Mutations in a minibinder against the enamine deaminase RidA

The starting design is a helical minibinder of 84 residues, modelled against a largely helical face of the enamine deaminase RidA from Alphaproteobacteria. All structures and outcomes here come from computation, not from experiment.

Target sequence: MPLSRGVAAGGFIFVSGQLGFGPDGELVEGGVSVQTQKTLLNIEAILQQAGATLDDVVKVTGWLASETDFPLFNEVYGAFFKFSPPARSMVVSKLLIPGALVELEAVAVCKT

Starting design: SRARREFRRKARALVDARAAKAEEAGELDETFAEVLEEALELVFEGDLEKALGVFLEELTPKQRKMFYGLMREFSQAQFAKDAQ

This is the structural model for those sequences.
Amino acid sequence: MPLSRGVAAGGFIFVSGQLGFGPDGELVEGGVSVQTQKTLLNIEAILQQAGATLDDVVKVTGWLASETDFPLFNEVYGAFFKFSPPARSMVVSKLLIPGALVELEAVAVCKT
Amino acid sequence: SRARREFRRKARALVDARAAKAEEAGELDETFAEVLEEALELVFEGDLEKALGVFLEELTPKQRKMFYGLMREFSQAQFAKDAQ
């Protein structure tokens, strides 16, 4: 795919939209709760390569396949962003990967 | 390997700390205690993600929030192991 997973520029780290792919390259089973958890952990894994974590995220943009999943998505999301949650935009949209329920992208501040 | 032994010690410590926090909060029932121990065994085997959906359905909303925290800590520890 013609994209980088993460790009550092201007004091920020831009993380490409992530999905709930497990280590086998398949979407994780368990619905939006498990896909959201995995998506957030995939974002953190990219940030950690640049010395950052989810605690450094200042903006999240997200897409949900269905509005009825928002309460379960939000439960998981809130557990990862308890204290100083980033600015956030969320919309409902058809996602490009079959079976995907959630896609998130993030912007974090570089720690150095 | 040394990295694997350190990960195993770290993962046990993370589970024990999570169980202690759950007990202090009045959230550590038999179900949650069993889920925590099963998660520890599965993270060693690399199979944890296949069981997550079942675990989450067995837990209350408050227990799930605590469990998500443990999953994040496992992922951070796994990254540290893989970087060695």

Binder helix 4 supplies most of the interface. Its Arg64 forms a salt bridge with target Glu75, and its Lys65 rests on target Ala79. Binder Tyr68 hydrogen-bonds to target Glu75 and lies against Val76, Ala79 and Phe80. Binder Arg72 crosses target Leu41, Leu54 and Phe80 and pairs with Glu44 and Asp55. Binder Met71, Ser75 and Gln76 meet target Gln37, Leu41 and Glu44 respectively, and binder Phe79 covers target Gln48 and Gln49. From helix 3, binder Glu49 pairs with target Lys38, and binder Leu52 touches target Val34. Every mutation below is in the binder, and the starting design is the first running best.

Variant 1. Lys50His + Arg64Gln + Met71Arg + Phe79Ile ranks far lower than the starting design. No reliable pose emerges, so only the old contacts can be read. Binder Lys50 has no stable partner, but the other mutations remove the charge facing target Glu75 and replace the side chains lying on target Gln37, Gln48 and Gln49. Their effects cannot be separated.

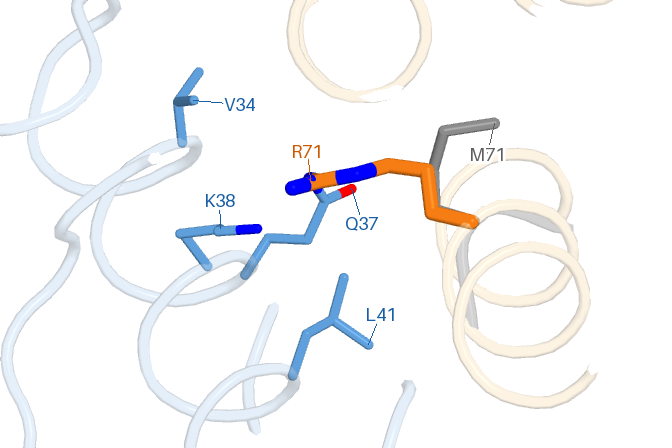
Met71Arg overlaid on the earlier pose, with the old side chain in gray, the new one in orange, and target Val34, Gln37, Lys38 and Leu41 in blue. Each close-up shows one of several predicted models, with close polar atoms joined by dashes; only those that persist from model to model count as bonds in the text.

Variant 2. With Tyr68His, predicted binding is much weaker, and the binder cannot be placed with confidence. Tyrosine offers a broad ring to target Val76, Ala79 and Phe80 while hydrogen-bonding to Glu75. Histidine is shorter and more polar, and probably cannot both cover that nonpolar patch and reach the carboxylate.

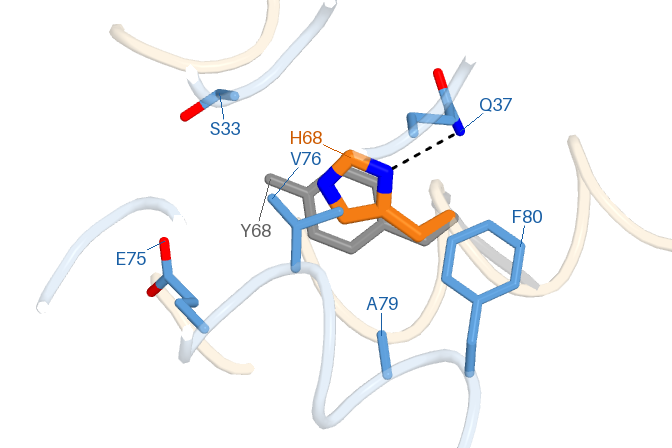
Tyr68His with target Gln37, Glu75, Val76, Ala79 and Phe80.

Variant 3. Lys21Glu leaves predicted binding essentially unchanged. The position lies in binder helix 1, where neither side chain makes a lasting contact with the target, which may be why a charge reversal is tolerated. The mutation is not kept.

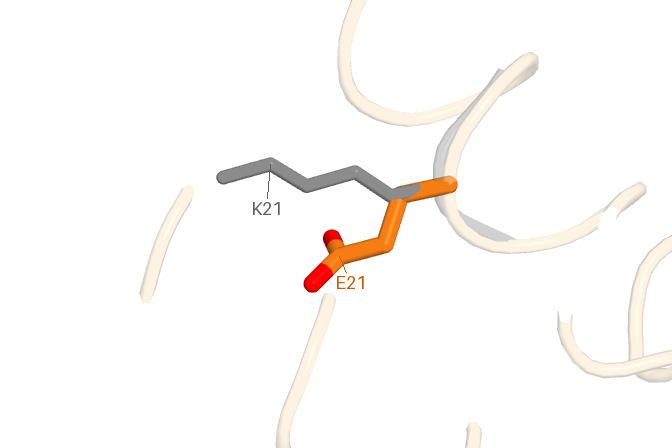
Lys21Glu, with no target residue near enough to draw.

Variant 4. Arg72Asp ranks far worse and yields no dependable pose. Arginine suits this spot because its long hydrocarbon stem can lie along target Leu41, Leu54 and Phe80 while its positive tip pairs with Glu44 and Asp55. Aspartate is probably too short for that packing, and would bring a negative charge toward an acidic patch.

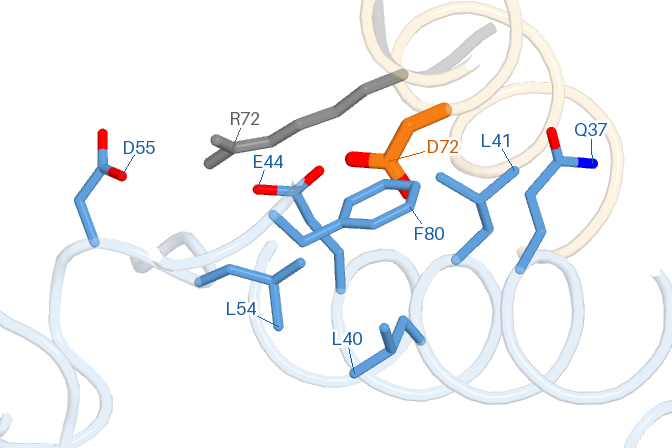
Arg72Asp superimposed on the earlier pose, near target Leu41, Glu44, Leu54, Asp55 and Phe80.

Variant 5. For Arg64Thr, predicted affinity is much lower, and the placement of the binder becomes uncertain. The arginine, early in helix 4, forms a salt bridge with target Glu75. A short, neutral threonine cannot replace it, which suggests that this pairing helps hold the helix in place.

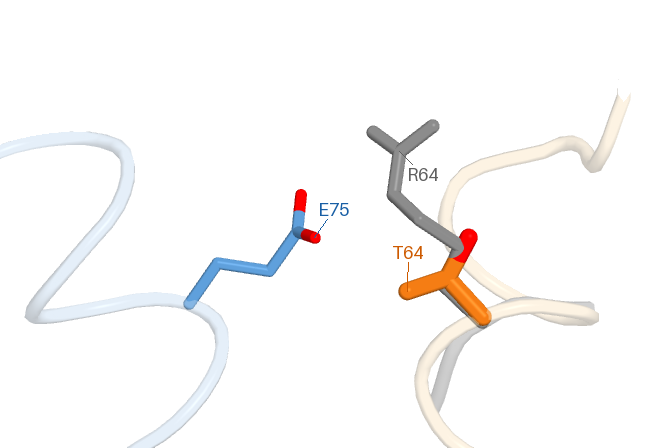
Arg64Thr laid onto the earlier pose, opposite target Glu75.

Variant 6. Glu24Ala + Lys65Pro + Met71Glu + Phe79Arg ranks far below the running best. Binder Glu24, in helix 1, has no steady partner, whereas Lys65, Met71 and Phe79 all touch the target, at its Ala79, its Gln37, and its Gln48 and Gln49 respectively. Burying a new carboxylate at position 71 could be costly, but without a trustworthy pose no single mutation can be blamed.

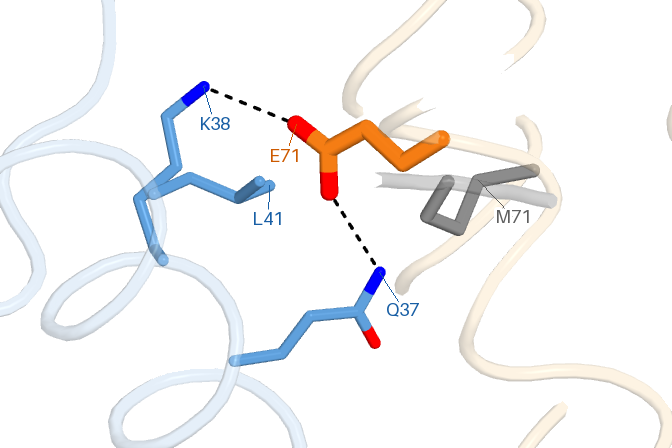
Met71Glu beside target Gln37, Lys38 and Leu41.

Variant 7. Arg64His sharply reduces predicted binding, and the complex is poorly defined. Histidine is larger than threonine, but it is mostly uncharged at neutral pH and lacks the reach of arginine. Both substitutions suggest that target Glu75 is best met by a long, positive side chain.

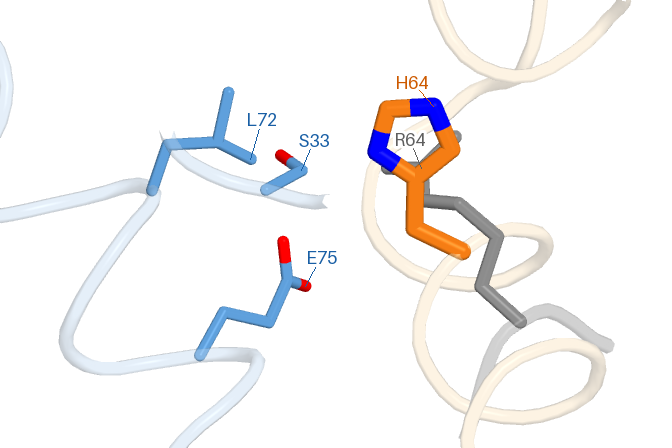
Arg64His with target Ser33, Leu72 and Glu75.

Variant 8. Glu49Arg + Pro61Ala + Tyr68Ile + Met71Pro ranks far lower. With no settled pose, several causes remain plausible. Binder Arg49 would face the like charge of target Lys38, isoleucine cannot make the tyrosine's hydrogen bond to target Glu75, and a proline in the middle of helix 4 may distort it. Binder Pro61, in a loop, only grazes target Glu75 in the starting design.

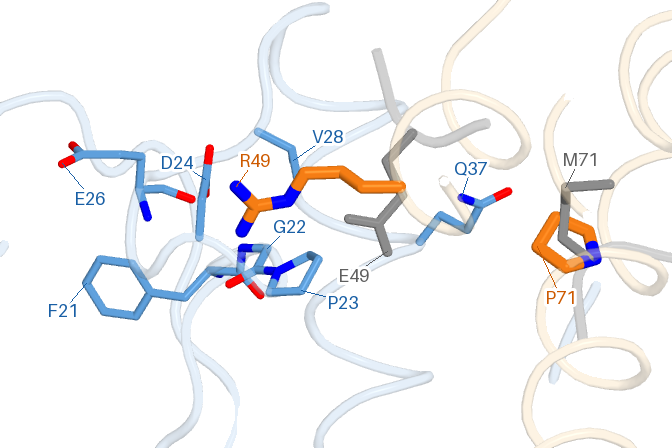
Glu49Arg and Met71Pro overlaid on the earlier pose, with target residues including Pro23, Val28 and Gln37.

Variant 9. Leu14Ala ranks far higher and becomes the running best. Neither side chain at this helix 1 position holds a contact with the target, so the effect appears indirect. Binder Leu52 gains a backbone hydrogen bond to target Gln37 and now packs against Gln37 and Lys38. Meanwhile, binder Tyr68, Met71 and Arg72 lose their packing against target Phe80, Gln37 and Glu44 respectively. The smaller alanine may let the binder's helices settle differently, seating helix 3 more closely on the target.

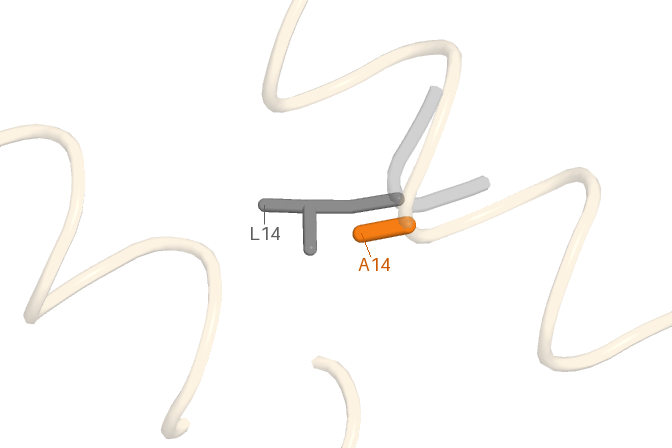
Leu14Ala, with no target residue within drawing distance.

Variant 10. With Glu49Ser + Leu56Ile + Met71Gln + Gln76Glu, predicted binding is far weaker than for the new running best, and no convincing pose is found. Binder Glu49 had been lying on target Pro23 and Val28 and pairing with Lys38, a salt bridge that serine cannot make. Gln76Glu turns a hydrogen-bond partner of target Glu44 into a like charge. Binder Leu56 and Met71 only brush the target, so the charge changes are the likelier causes, though neither is tested alone.

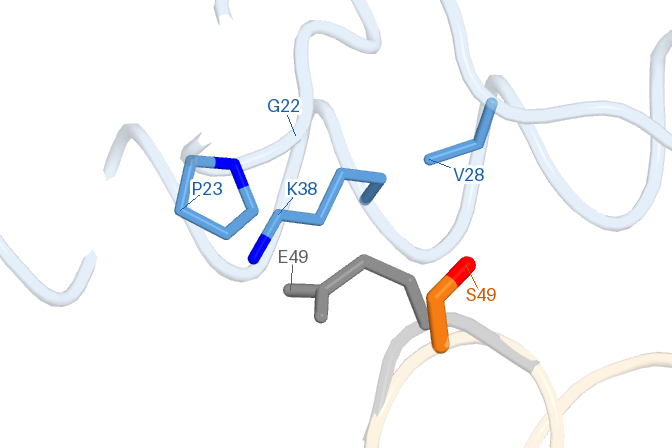
Glu49Ser set onto the earlier pose, near target Gly22, Pro23, Val28 and Lys38.

Variant 11. Phe79Arg improves predicted binding and is carried forward. Late in helix 4, the phenylalanine lay on target Gln48 and Gln49, whereas the arginine lies on target Ala45 and Gln48. Binder Gln76 also stops packing against target Glu44. A flexible side chain may fit this fairly polar edge better than a rigid aromatic ring. The same mutation was part of variant 6, so a poor combination can contain a useful change.

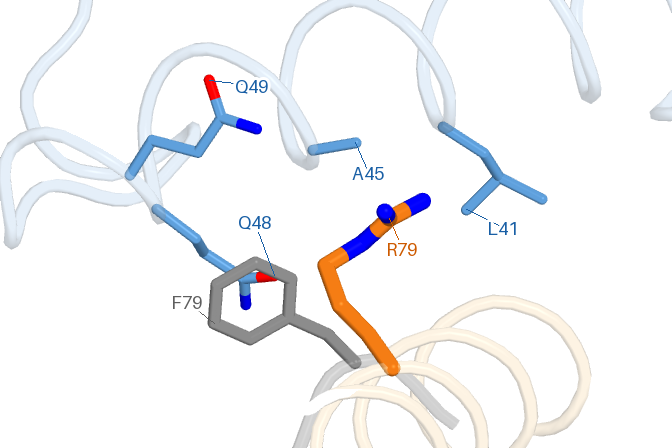
Phe79Arg with target Leu41, Ala45, Gln48 and Gln49.

Variant 12. Lys21Glu + Glu23Arg + Lys65Pro + Phe67Tyr ranks better, and all four mutations join the running best. The contacts do not explain the gain. Binder Glu21 comes only marginally near target Lys82, binder Pro65 grazes target Ala79 as the lysine did, and binder positions 23 and 67 still lack a stable partner. Proline is often tolerated near the start of a helix, which may apply here. Lys21Glu alone made no difference in the starting design, and no single mutation can be credited.

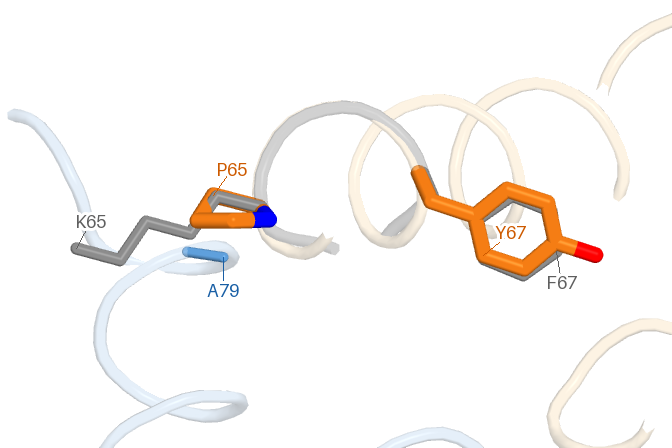
Lys65Pro and Phe67Tyr, shown with target Ala79.

Variant 13. Glu21Asp + Leu56Asp + Arg64Ala + Tyr68Arg gives much lower predicted affinity and no reliable pose. It removes the salt bridge to target Glu75 along with the ring that lies on target Gln37, Val76 and Ala79. Binder positions 64 and 68 were each sensitive alone, so they probably matter more than the glancing contacts at 21 and 56.

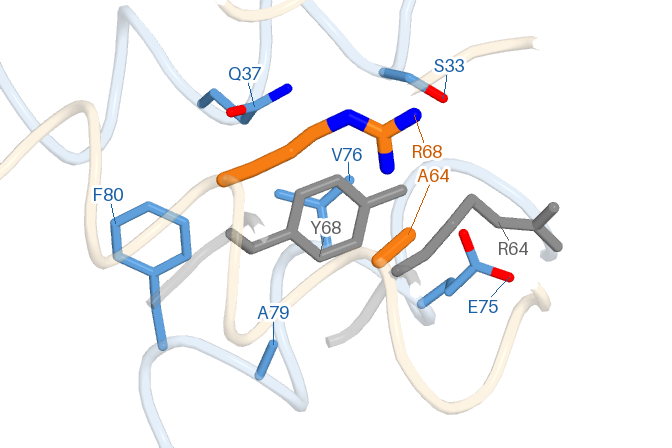
Tyr68Arg and Arg64Ala overlaid on the earlier pose, with target Gln37, Glu75, Val76 and Ala79.

Variant 14. Glu21Gln + Glu49Arg + Arg72Ser + Gln76Met ranks far worse, leaving the binding mode unresolved. Binder position 49 again turns positive opposite target Lys38. Serine at 72 cannot form the salt bridges to target Glu44 and Asp55, and methionine at 76 cannot donate the hydrogen bond to Glu44. Any of these could contribute, while binder Glu21 has little contact to lose.

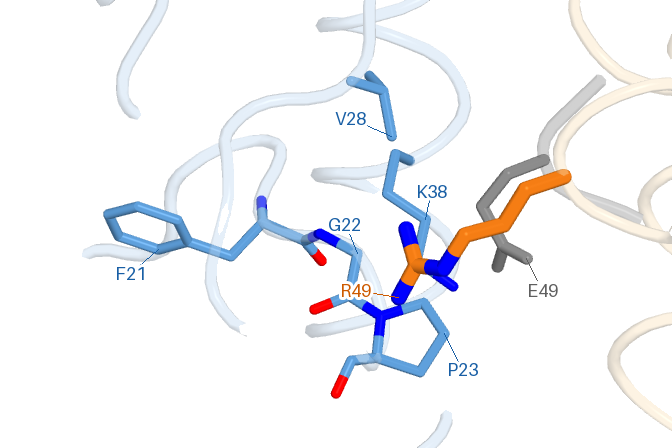
Glu49Arg superimposed on the earlier pose, beside target Pro23, Val28 and Lys38.

Variant 15. Leu52Lys greatly reduces predicted binding, and the binder no longer docks with confidence. This helix 3 leucine nestles against target Val34, Gln37 and Lys38, with its backbone hydrogen-bonded to Gln37. Lysine would put a positive charge in a closely packed spot next to target Lys38, which is probably unfavorable.

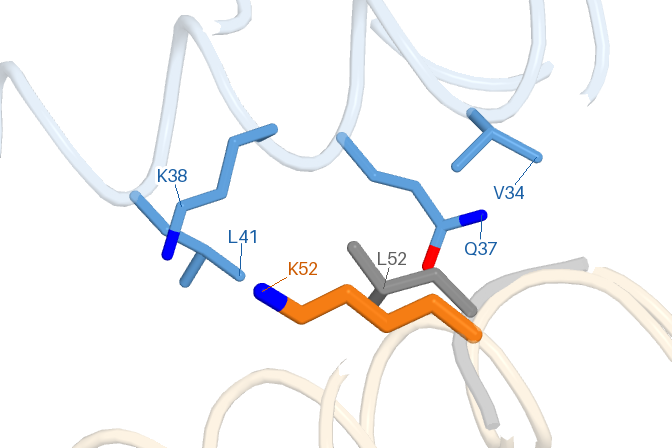
Leu52Lys among target Val34, Gln37, Lys38 and Leu41.

Variant 16. Leu52Val ranks far lower. Valine keeps the backbone hydrogen bond and the packing at target Gln37 but no longer reaches Val34 or Lys38, and binder Glu49 loses its contact with target Val28. Nonpolar character alone therefore seems insufficient, and the extra length of leucine appears to be what fills the site.

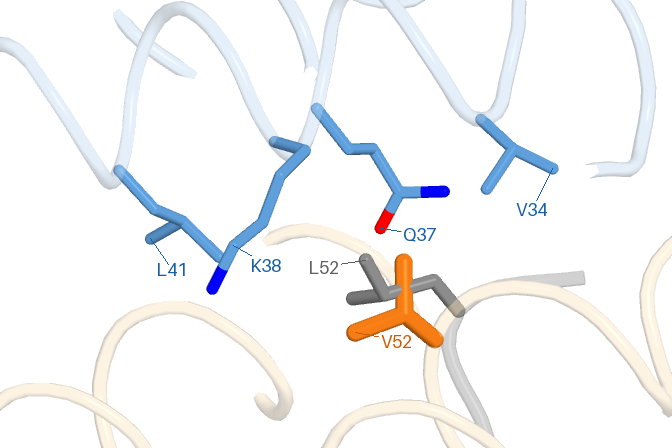
Leu52Val with target Val34, Gln37, Lys38 and Leu41.

Variant 17. With Leu56Tyr, predicted binding is weaker. The helix 3 leucine only skims target Ser33, Val34 and Gln37, while the tyrosine finds a new contact on target Leu72. However, binder Arg64 loses its salt bridge to target Glu75, and binder Glu49 comes away from target Val28. The bulky ring seems to gain its contact at the expense of more useful ones.

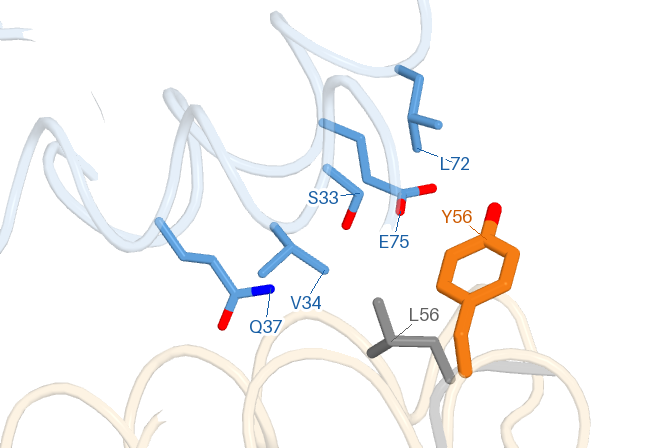
Leu56Tyr near target Ser33, Val34, Gln37, Leu72 and Glu75.

Variant 18. Glu21His + Tyr68Phe + Arg72Ile + Ser75Gly ranks much worse, with no well-defined pose. Phenylalanine keeps a ring but has no hydroxyl to offer target Glu75, and isoleucine has no charge for target Glu44 and Asp55. Glycine removes the side chain touching target Leu41 and may loosen helix 4, while binder position 21 is peripheral. The cost of each change remains unknown.

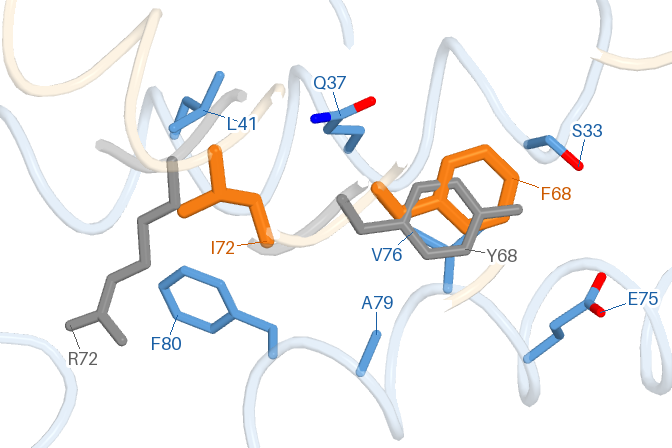
Arg72Ile and Tyr68Phe with target Leu41, Glu75, Val76, Ala79 and Phe80.

Variant 19. Arg79Val ranks about the same, and the running best keeps its arginine. That arginine now lies along target Glu44, Ala45 and Gln48, with a salt bridge to Glu44 and a hydrogen bond to Gln48. Valine retains only the packing on Ala45 and Gln48, but binder Arg72 and Gln76 gain packing against target Glu44, perhaps in compensation. Charge thus seems optional here. Both arginine and valine rest on target Ala45, which the original phenylalanine did not.

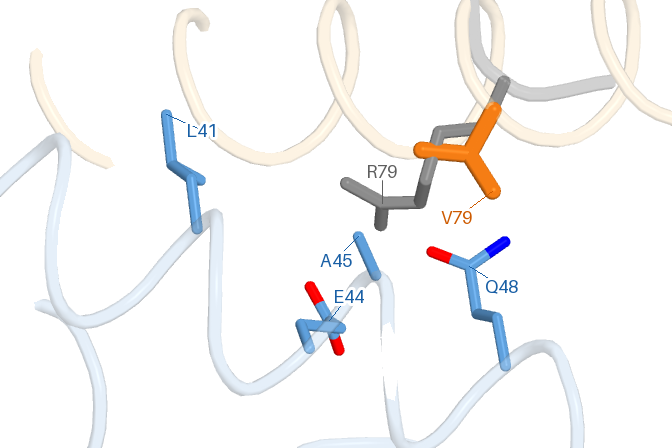
Arg79Val beside target Leu41, Glu44, Ala45 and Gln48.

The best design overall is variant 12, which carries Leu14Ala + Lys21Glu + Glu23Arg + Lys65Pro + Phe67Tyr + Phe79Arg. It ranks far higher than the starting design, and its interface is predicted with confidence.

Final design: SRARREFRRKARAAVDARAAEAREAGELDETFAEVLEEALELVFEGDLEKALGVFLEELTPKQRPMYYGLMREFSQAQRAKDAQ

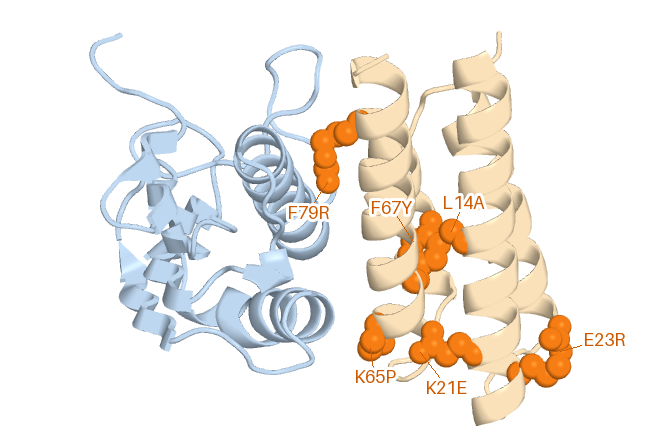
The final complex, with the target in pale blue, the binder in pale orange, and the side chains that differ from the start as orange spheres.

Against this face of RidA, the predictions favor a binder that covers the nonpolar patches and pairs with the charges around them. On binder helix 4, that means a long, positive Arg64 for target Glu75, and an aromatic, hydrogen-bonding Tyr68 for target Glu75, Val76 and Ala79. It also means Arg72, which spans target Leu41, Leu54 and Phe80 and pairs with Glu44 and Asp55. On helix 3, the predictions favor the size and nonpolar shape of Leu52 against target Val34, Gln37 and Lys38. Single mutations support each of these four positions.

An acidic binder Glu49 for target Lys38, a small Ser75 on target Leu41 and a neutral donor Gln76 for target Glu44 complete the pattern, though these were changed only in combinations. Binder position 79 is more permissive, with arginine ranking above phenylalanine and valine about level with arginine. Away from the interface, alanine is strongly favored over leucine at binder position 14. The predictions disfavor shorter, neutral residues at binder position 64, histidine at 68, aspartate at 72, a charged or shortened side chain at 52, and a bulky ring at 56.